# Reshaping a nanobody's interface with an excisionase family protein

The surface covered by this nanobody was a largely nonpolar patch of helices and connecting loops, bordered by the target's more polar C-terminal tail. The target was an excisionase family DNA binding protein from Weeksellaceae, possibly one domain of it.

Target sequence: MTNSAIQLMQIDINSFGQFIQKLVREELEKIIPVQSEEKEFYTREETAKLLNVSLTTLFHWNNQGVLKAKKLGKRVYYSKSDVLSQLDS

Starting nanobody: EVQLVESGGGLVQAGGSLGLSCSASGLSSSLSAAGWYRQAPGKQREFVARIFRKAPPLYADTVKGRFTISRDNAKNTVYLQMNSLKPEDTAVYYCSSITRSFPEYWGQGTLVTVSS

Predicted structure:
């Protein structure tokens, strides 16, 4: 299986960036053990970026019960299903 | 391919109202999470409003109480009702779709001009 051959005929910058991001993610998934619990969360910064909101908004939403955060040790994380439910129709 | 098309822009006098629409095509699901942004000449693009499936809508402080975001899932359309318009609201207004994928989708923009 050839993992290193990438054929680049003509790719705009956005398409190339998406392709590179996909390759990096796939290689990271091979290294990082994947468990259902770890697949089901985003960090605070990932959540803010995905929903395109400020960290201040996430703080208020946690207090209001709109989108609750969880702590694991020093880390704050959000349930992936809860976050993505904001984006479903 | 996903396409977002804004409409409803135009010239309006200060104190007036204007409704913008954002229609989506090419989505595999309905347009239920979307945002409005604006860019005045020579300025950086700024957030205006965002609607989510469950969370309450968000508004920039500069438009709270004057603008209302809403949606019609049956029409795959998101709306921005702008009331009590001011000259500083003059800008090109862009719709964007918040998706589960990495790249956001953006419309071409619709110009709103508010004159005295």
């Amino acid at each position: 299986m050839t993992n290193s051959a990438i054929q680049l005929m003509q790719i705009d910058i956005n398409s190339f960036g998406q392709f590179i991001q996909k390759l990096v993610r796939e290689e990271l998934e091979k290294i990082i053990p994947v468990q259902s619990e770890e697949k089901e969360f985003y960090t605070r910064e990932e959540t803010a970026k995905l929903l395109n909101v400020s960290l201040t908004t996430l703080f208020h939403w946690n207090n209001q019960g709109v989108l609750k955060a969880k702590k694991l040790g020093k880390r704050v994380y959000y349930s992936k299903s809860d976050v993505l439910s904001q984006l479903d129709s | 391919e996903v396409q977002l098309v804004e409409s409803g822009g135009g010239l309006v006098q200060a104190g007036g109202s204007l409704g913008l629409s954002c229609s989506a095509s090419g989505l595999s699901s309905s347009l239920s999470a979307a945002g409005w942004y604006r860019q005045a000449p020579g300025k950086q693009r700024e957030f205006v409003a965002r609607i989510f499936r469950k969370a309450p809508p968000l508004y920039a402080d500069t438009v709270k109480g004057r603008f209302t975001i809403s949606r019609d899932n049956a029409k795959n359309t998101v709306y921005l009702q702008m009331n009590s318009l001011k000259p500083e609201d003059t800008a090109v207004y862009y719709c964007s779709s918040i998706t589960r994928s990495f790249p956001e989708y953006w419309g071409q923009g619709t110009l709103v001009t508010v004159s005295s």

Every structure and binding outcome here was computed, and none was measured. Residues are numbered sequentially along each chain, not by an antibody scheme.

At the start, the binder's CDR2 loop lay across target L51, V53, T57, W61 and V66 and reached Q86. CDR1 and CDR3 met the tail around target L87, while binder Y37, in the framework, hydrogen-bonded to target N52. Each variant carried one or more swaps in the binder and was compared with the reference, the best design up to that point.

## CDR2 and its neighbours

Under A55L/I98L, predicted affinity for the target went up. In CDR2, A55 had packed against target W61; leucine also reached V66, L67 and Q86, keeping the backbone hydrogen bond to Q86. In CDR3, L98 still packed against target L87 and added a hydrogen bond between its backbone and that of D88. Binder F52 also gained contact with target Q86. Either swap could have been responsible, and both entered the reference.

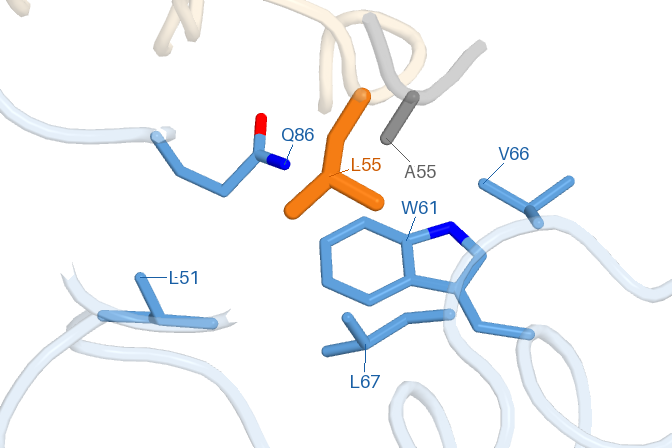
A55L near target W61, V66, L67 and Q86, with the old side chain gray, the new one orange and target residues blue. Throughout, dashed lines are the polar contacts of just the one model drawn; the text goes by what most predictions agree on, which may be fewer bonds.

Given F52P, the binder was expected to bind far worse. The CDR2 phenylalanine had rested against target L51, W61 and Q86, whereas the variant could not be placed reliably on the target. Proline removes the broad ring and constrains the backbone, and either could have unsettled the loop.

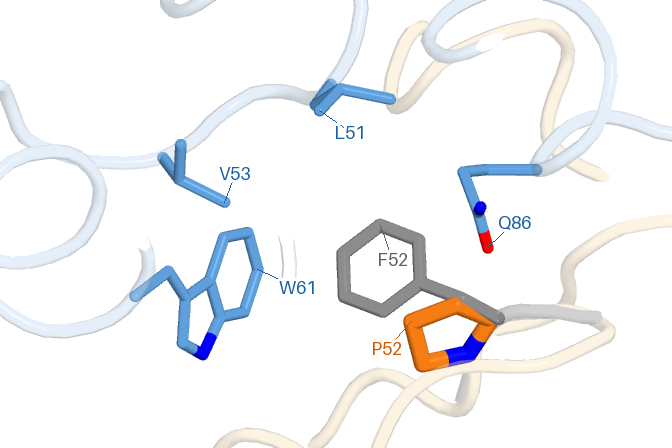
F52P overlaid on the earlier pose, near target L51, V53, W61 and Q86.

R53N/L55M was predicted to be unfavorable for binding. Binder R53 had lain along target S85, Q86 and L87 and formed a salt bridge with D88. Asparagine hydrogen-bonded to that stretch of backbone but lost the bridge and some packing. Methionine kept the leucine's contacts, and binder S32 gained a hydrogen bond to target D88. The cost could not be assigned to either swap.

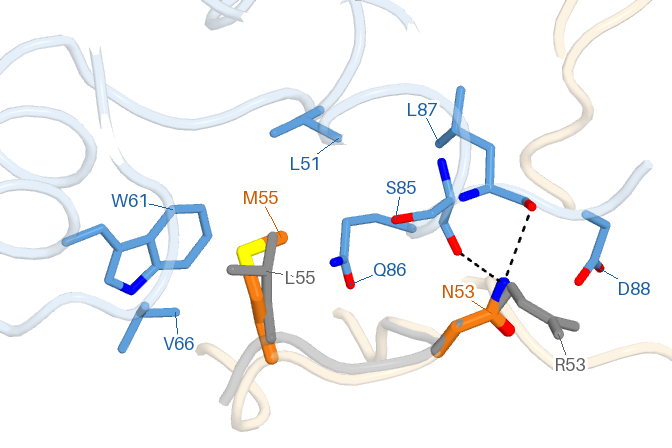
R53N/L55M near target W61, V66 and S85 through D88.

Under R50A/L58S, computed affinity fell sharply, and no dependable binding arrangement emerged. In CDR2, R50 had packed against target N52 and hydrogen-bonded to its backbone, while L58 had covered V53, T57 and W61. Shortening both side chains plausibly stripped away polar and hydrophobic support together.

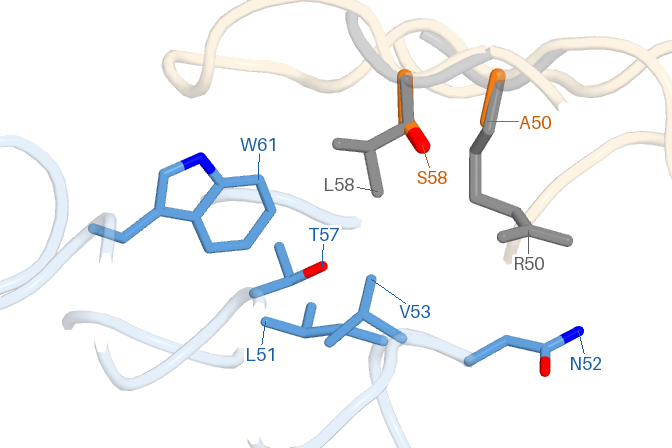
R50A/L58S overlaid on the earlier pose, near target N52, V53, T57 and W61.

With S32N/R53V, the binder was expected to bind about as well as before, so the reference stayed. In CDR1, S32 had bonded to target D88 through its backbone; asparagine only grazed D88. Valine gave up the salt bridge but kept packing against target S85 and Q86, along with the backbone bond to Q86. The bridge therefore appeared dispensable, at least in this combination.

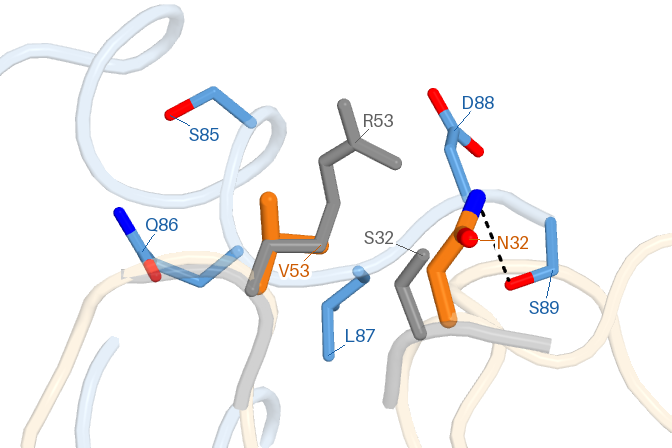
S32N/R53V beside target S85 through S89.

R53K/L55P was predicted to be strongly unfavorable, and the complex had no trustworthy arrangement. Lysine preserved the charge that had faced target D88. Proline, however, lacks a backbone NH and restricts loop shape, at a position whose backbone had bonded to target Q86. That made it the likelier culprit, though the swaps were not separated.

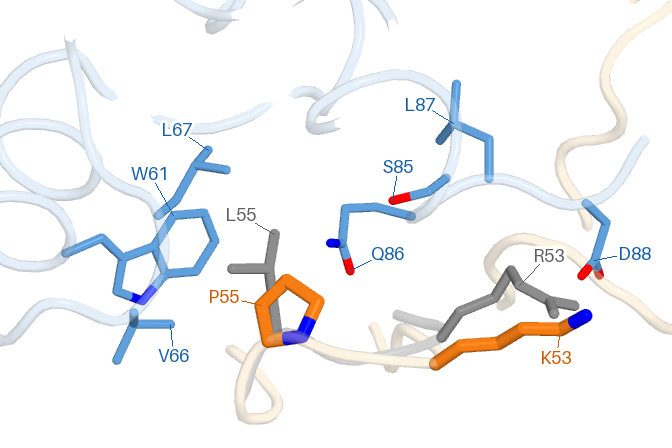
R53K/L55P overlaid on the earlier pose, near target W61, V66, Q86 and D88.

## CDR1, CDR3 and the edges of the patch

Under L98T, predicted affinity went down. The binder's leucine had packed against target L87 and shared a backbone hydrogen bond with D88. Threonine lost the bond and scarcely reached L87. A short, partly polar side chain was probably a poor partner for the target's leucine.

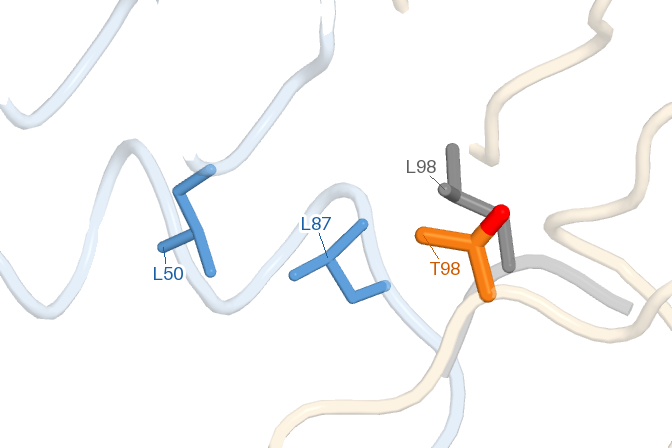
L98T near target L50 and L87.

Given L31S, the binder was expected to bind worse. This CDR1 leucine had only brushed target D88, and serine made similarly faint contact along the tail. Binder R100 gained packing against D88, but S32 and A33 lost their backbone bonds to it, and A33 left target L87. The leucine may have helped hold its neighbours in position.

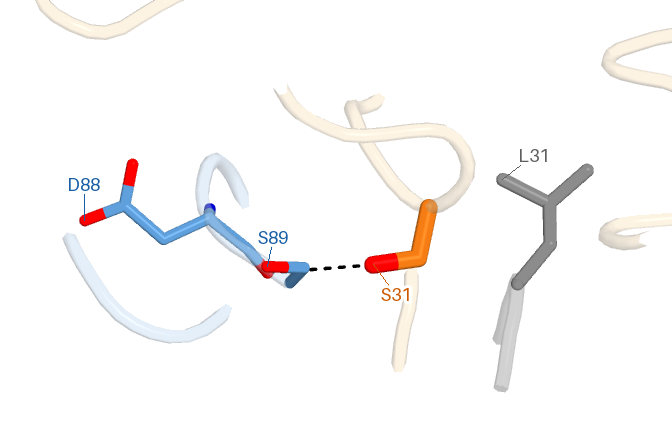
L31S near target D88 and S89.

P56V was unfavorable for modelled binding. The CDR2 proline had packed against target W61 and V66, which valine hardly touched. Both side chains are small and nonpolar, so the difference probably lay in the ring's shape or the bend it imposed on the loop.

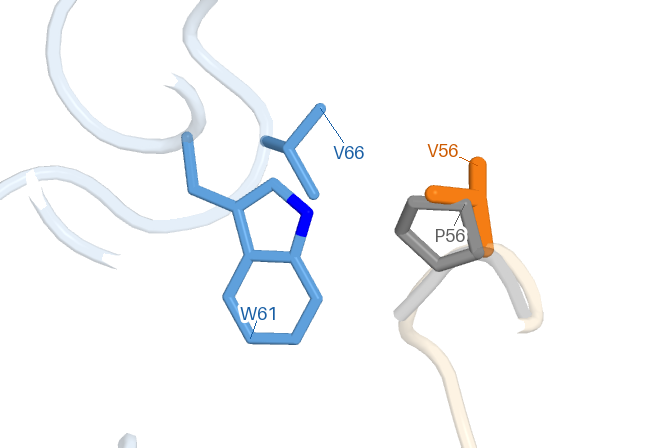
P56V near target W61 and V66.

Under E104Q, predicted affinity rose, and the swap joined the reference. Neither glutamate nor glutamine at this CDR3 position had any lasting contact with the target. The swap removed a negative charge, but the contacts did not explain the gain.

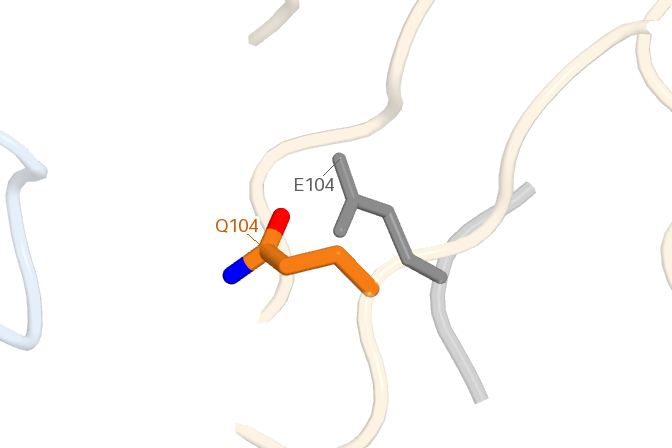
E104Q, with no target residue close enough to be drawn.

Given A33I, the binder was expected to bind far worse. The CDR1 alanine had packed against target L87 and bonded to D88 through its backbone. Isoleucine kept L87 and reached L51, but lost that bond. Binder S32 shifted from target D88 to L87, and binder F52 lost target L51 and Q86. Although binder R53 picked up a bond to the tail, the extra bulk seemed to crowd a closely fitted region.

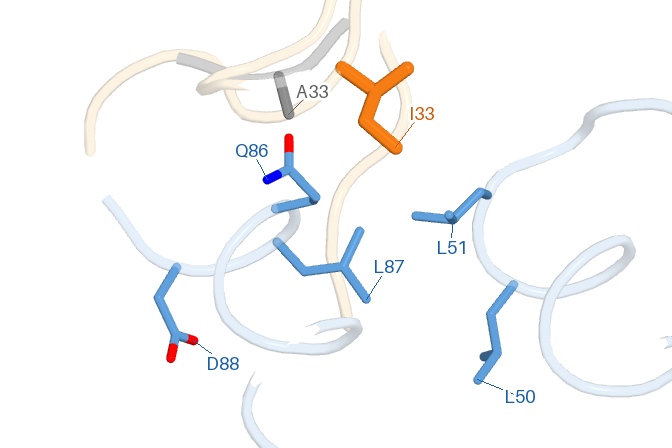
A33I near target L50, L51, Q86, L87 and D88.

## Around target N52 and the tail

R50N was predicted to be highly unfavorable for binding. The binder's arginine had packed against target N52 and hydrogen-bonded to its backbone; asparagine made only glancing contact with L51 and N52. Binder P56 gained target W61, but binder L98 lost target L87. The shorter side chain apparently could not stand in for arginine.

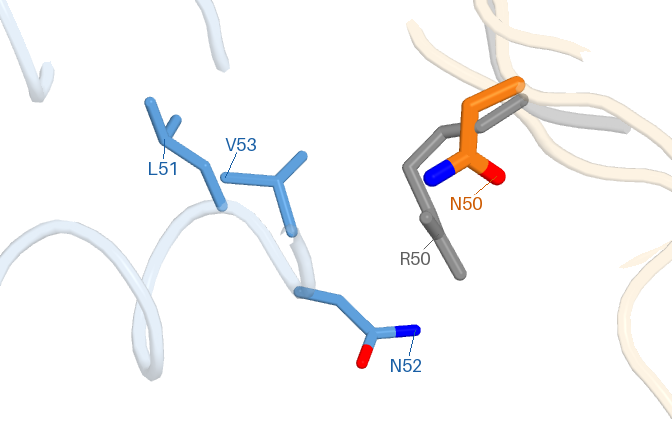
R50N near target L51, N52 and V53.

Under R50H, predicted affinity dropped steeply. Histidine retained both the packing and the hydrogen bond with target N52, so losing those could not be the general explanation at this position. As with asparagine, binder L98 came away from target L87. Arginine's length or charge may have helped seat the wider interface.

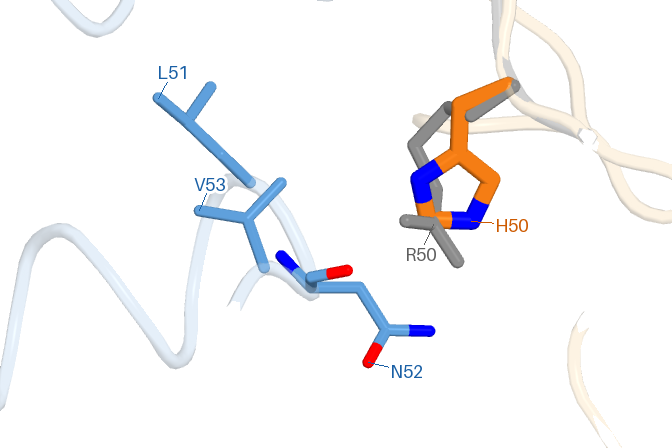
R50H near target L51, N52 and V53, with the old binder overlaid on the new pose.

Given L31K, the binder was expected to bind much worse. Where leucine had skimmed target D88, lysine made a backbone-to-backbone bond with it, but no salt bridge. Binder A33 gained a backbone bond to target Q86, and binder P56 gained W61. Yet S32 and A33 lost the same tail contacts as under L31S, supporting the idea that leucine positioned CDR1.

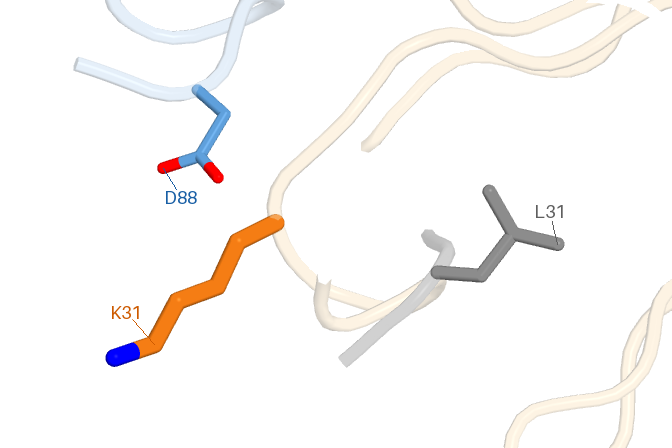
L31K near target D88, with the old binder overlaid on the new pose.

F52V was strongly unfavorable for predicted binding, leaving no reliable placement on the target. Valine is hydrophobic and constrains the backbone less than proline, but it is much smaller than phenylalanine. The result suggested that the space by target L51 and W61 needed a larger side chain.

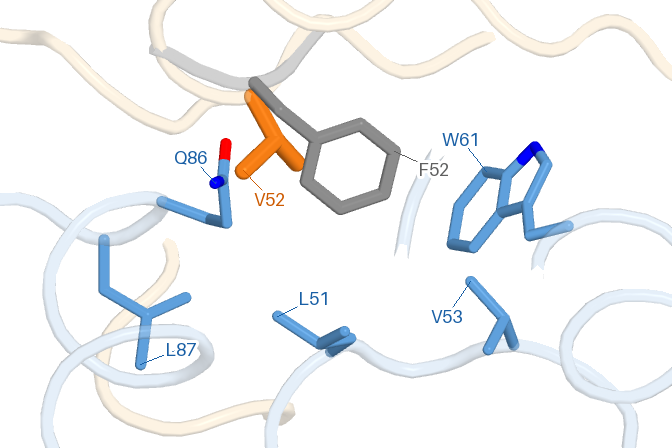
F52V overlaid on the earlier pose, near target L51, V53, W61, Q86 and L87.

Under T99L, computed affinity increased, and this variant became the reference. The CDR3 threonine had lightly touched target L87, D88 and S89. Leucine packed against D88, while binder R100 lost contact with target S89. The longer side chain probably fitted the tail more closely; even a charged residue offers carbon atoms to pack against.

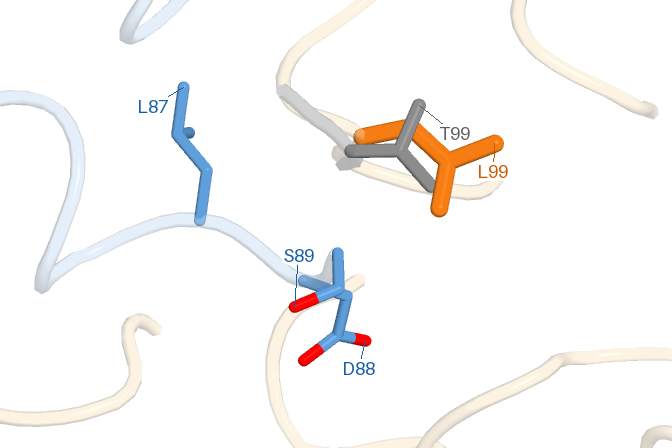
T99L near target L87, D88 and S89.

## CDR2 over target W61

Given F52H, the binder was expected to bind far worse, and its position on the target became uncertain. In the reference, F52 packed against target L51, V53, W61 and Q86. Histidine is also a flat ring, but smaller and more polar, which probably suited this oily surface poorly.

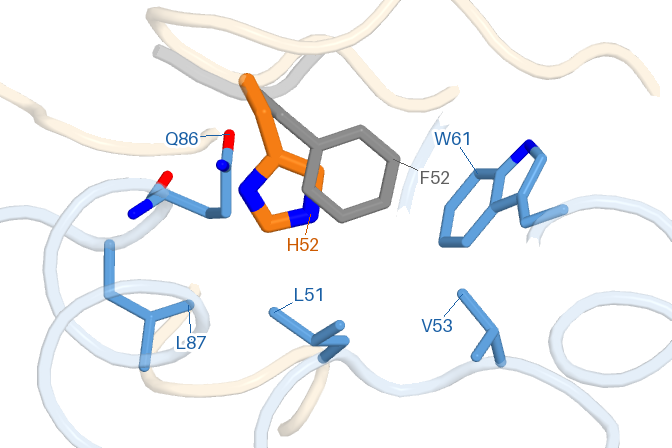
F52H overlaid on the earlier pose, near target L51, V53, W61, Q86 and L87.

F52L was predicted to be very unfavorable for binding. Leucine kept contact with target Q86 but lost L51, V53 and W61, and binder R53 lost its packing against target S85. Together, the swaps at this position suggested that neither hydrophobicity nor a ring was enough alone, and that phenylalanine supplied both at a suitable size.

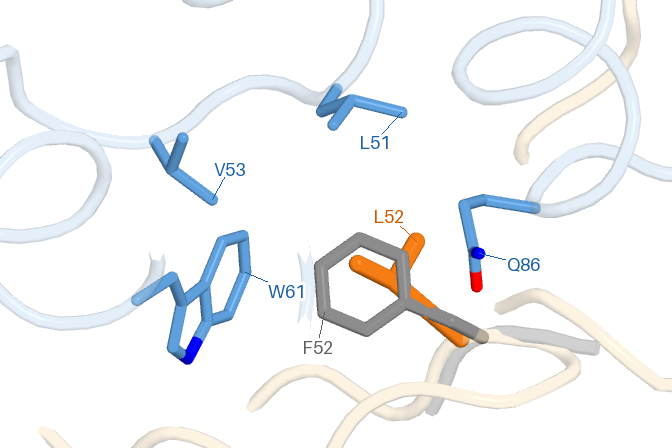
F52L near target L51, V53, W61 and Q86.

Under L55A, predicted affinity held roughly steady, and the reference kept leucine. Alanine lost packing against target V66 and Q86 but retained W61 and the backbone bond to Q86. Elsewhere, binder F52 lost target L51, while binder K54 and R100 gained target S85 and S89, respectively. Leucine's extra reach thus seemed to matter little here, hinting that I98L contributed more to the first variant's gain.

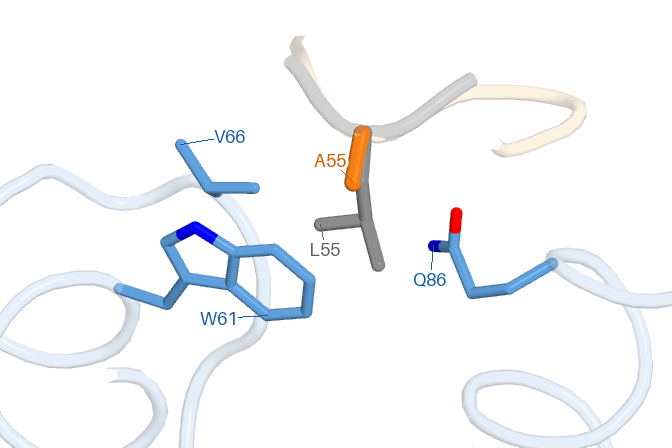
L55A near target W61, V66 and Q86, with the old binder overlaid on the new pose.

## The interface as a whole

The best design carried A55L/I98L/T99L/E104Q. It was predicted to bind far better than the starting nanobody, with moderate confidence in the modelled interface.

Final nanobody: EVQLVESGGGLVQAGGSLGLSCSASGLSSSLSAAGWYRQAPGKQREFVARIFRKLPPLYADTVKGRFTISRDNAKNTVYLQMNSLKPEDTAVYYCSSLLRSFPQYWGQGTLVTVSS

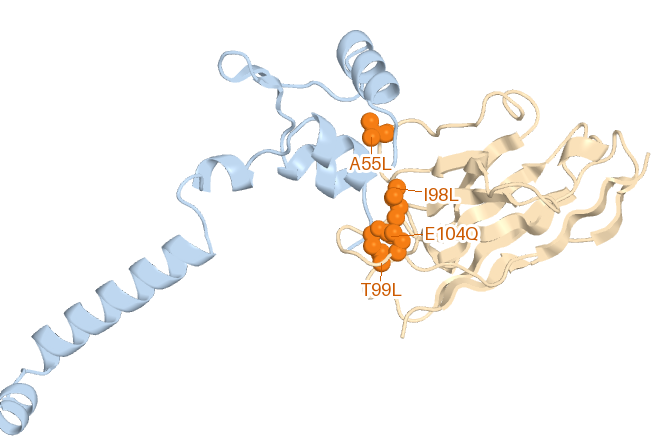
The final complex, with the target pale blue, the binder pale orange and the changed side chains as orange spheres.

For this target, the predictions favored a large, nonpolar aromatic ring at binder position 52, against target L51, V53, W61 and Q86, and arginine at binder position 50, beside target N52. Every replacement tried at either position was predicted to be very costly. Proline was preferred to valine at binder position 56. Binder L58 covered the same nonpolar patch, although it was never changed alone.

Along the target's tail, the predictions favored leucine at binder position 98 against target L87, leucine at 99 against target D88, a small alanine at 33, and leucine at 31, apparently to support CDR1. Hydrogen bonds from the binder's backbone to target Q86 and D88 accompanied this packing. Binder positions 53 and 55 tolerated some change, and glutamine was preferred to glutamate at 104 for reasons the contacts did not reveal.

The predictions argued against smaller or polar side chains at binder positions 52 and 98, added bulk at 33, polar replacements at 31 and, less certainly, proline at 55. Above all, they disfavored swaps that gained a local contact while loosening the surrounding fit.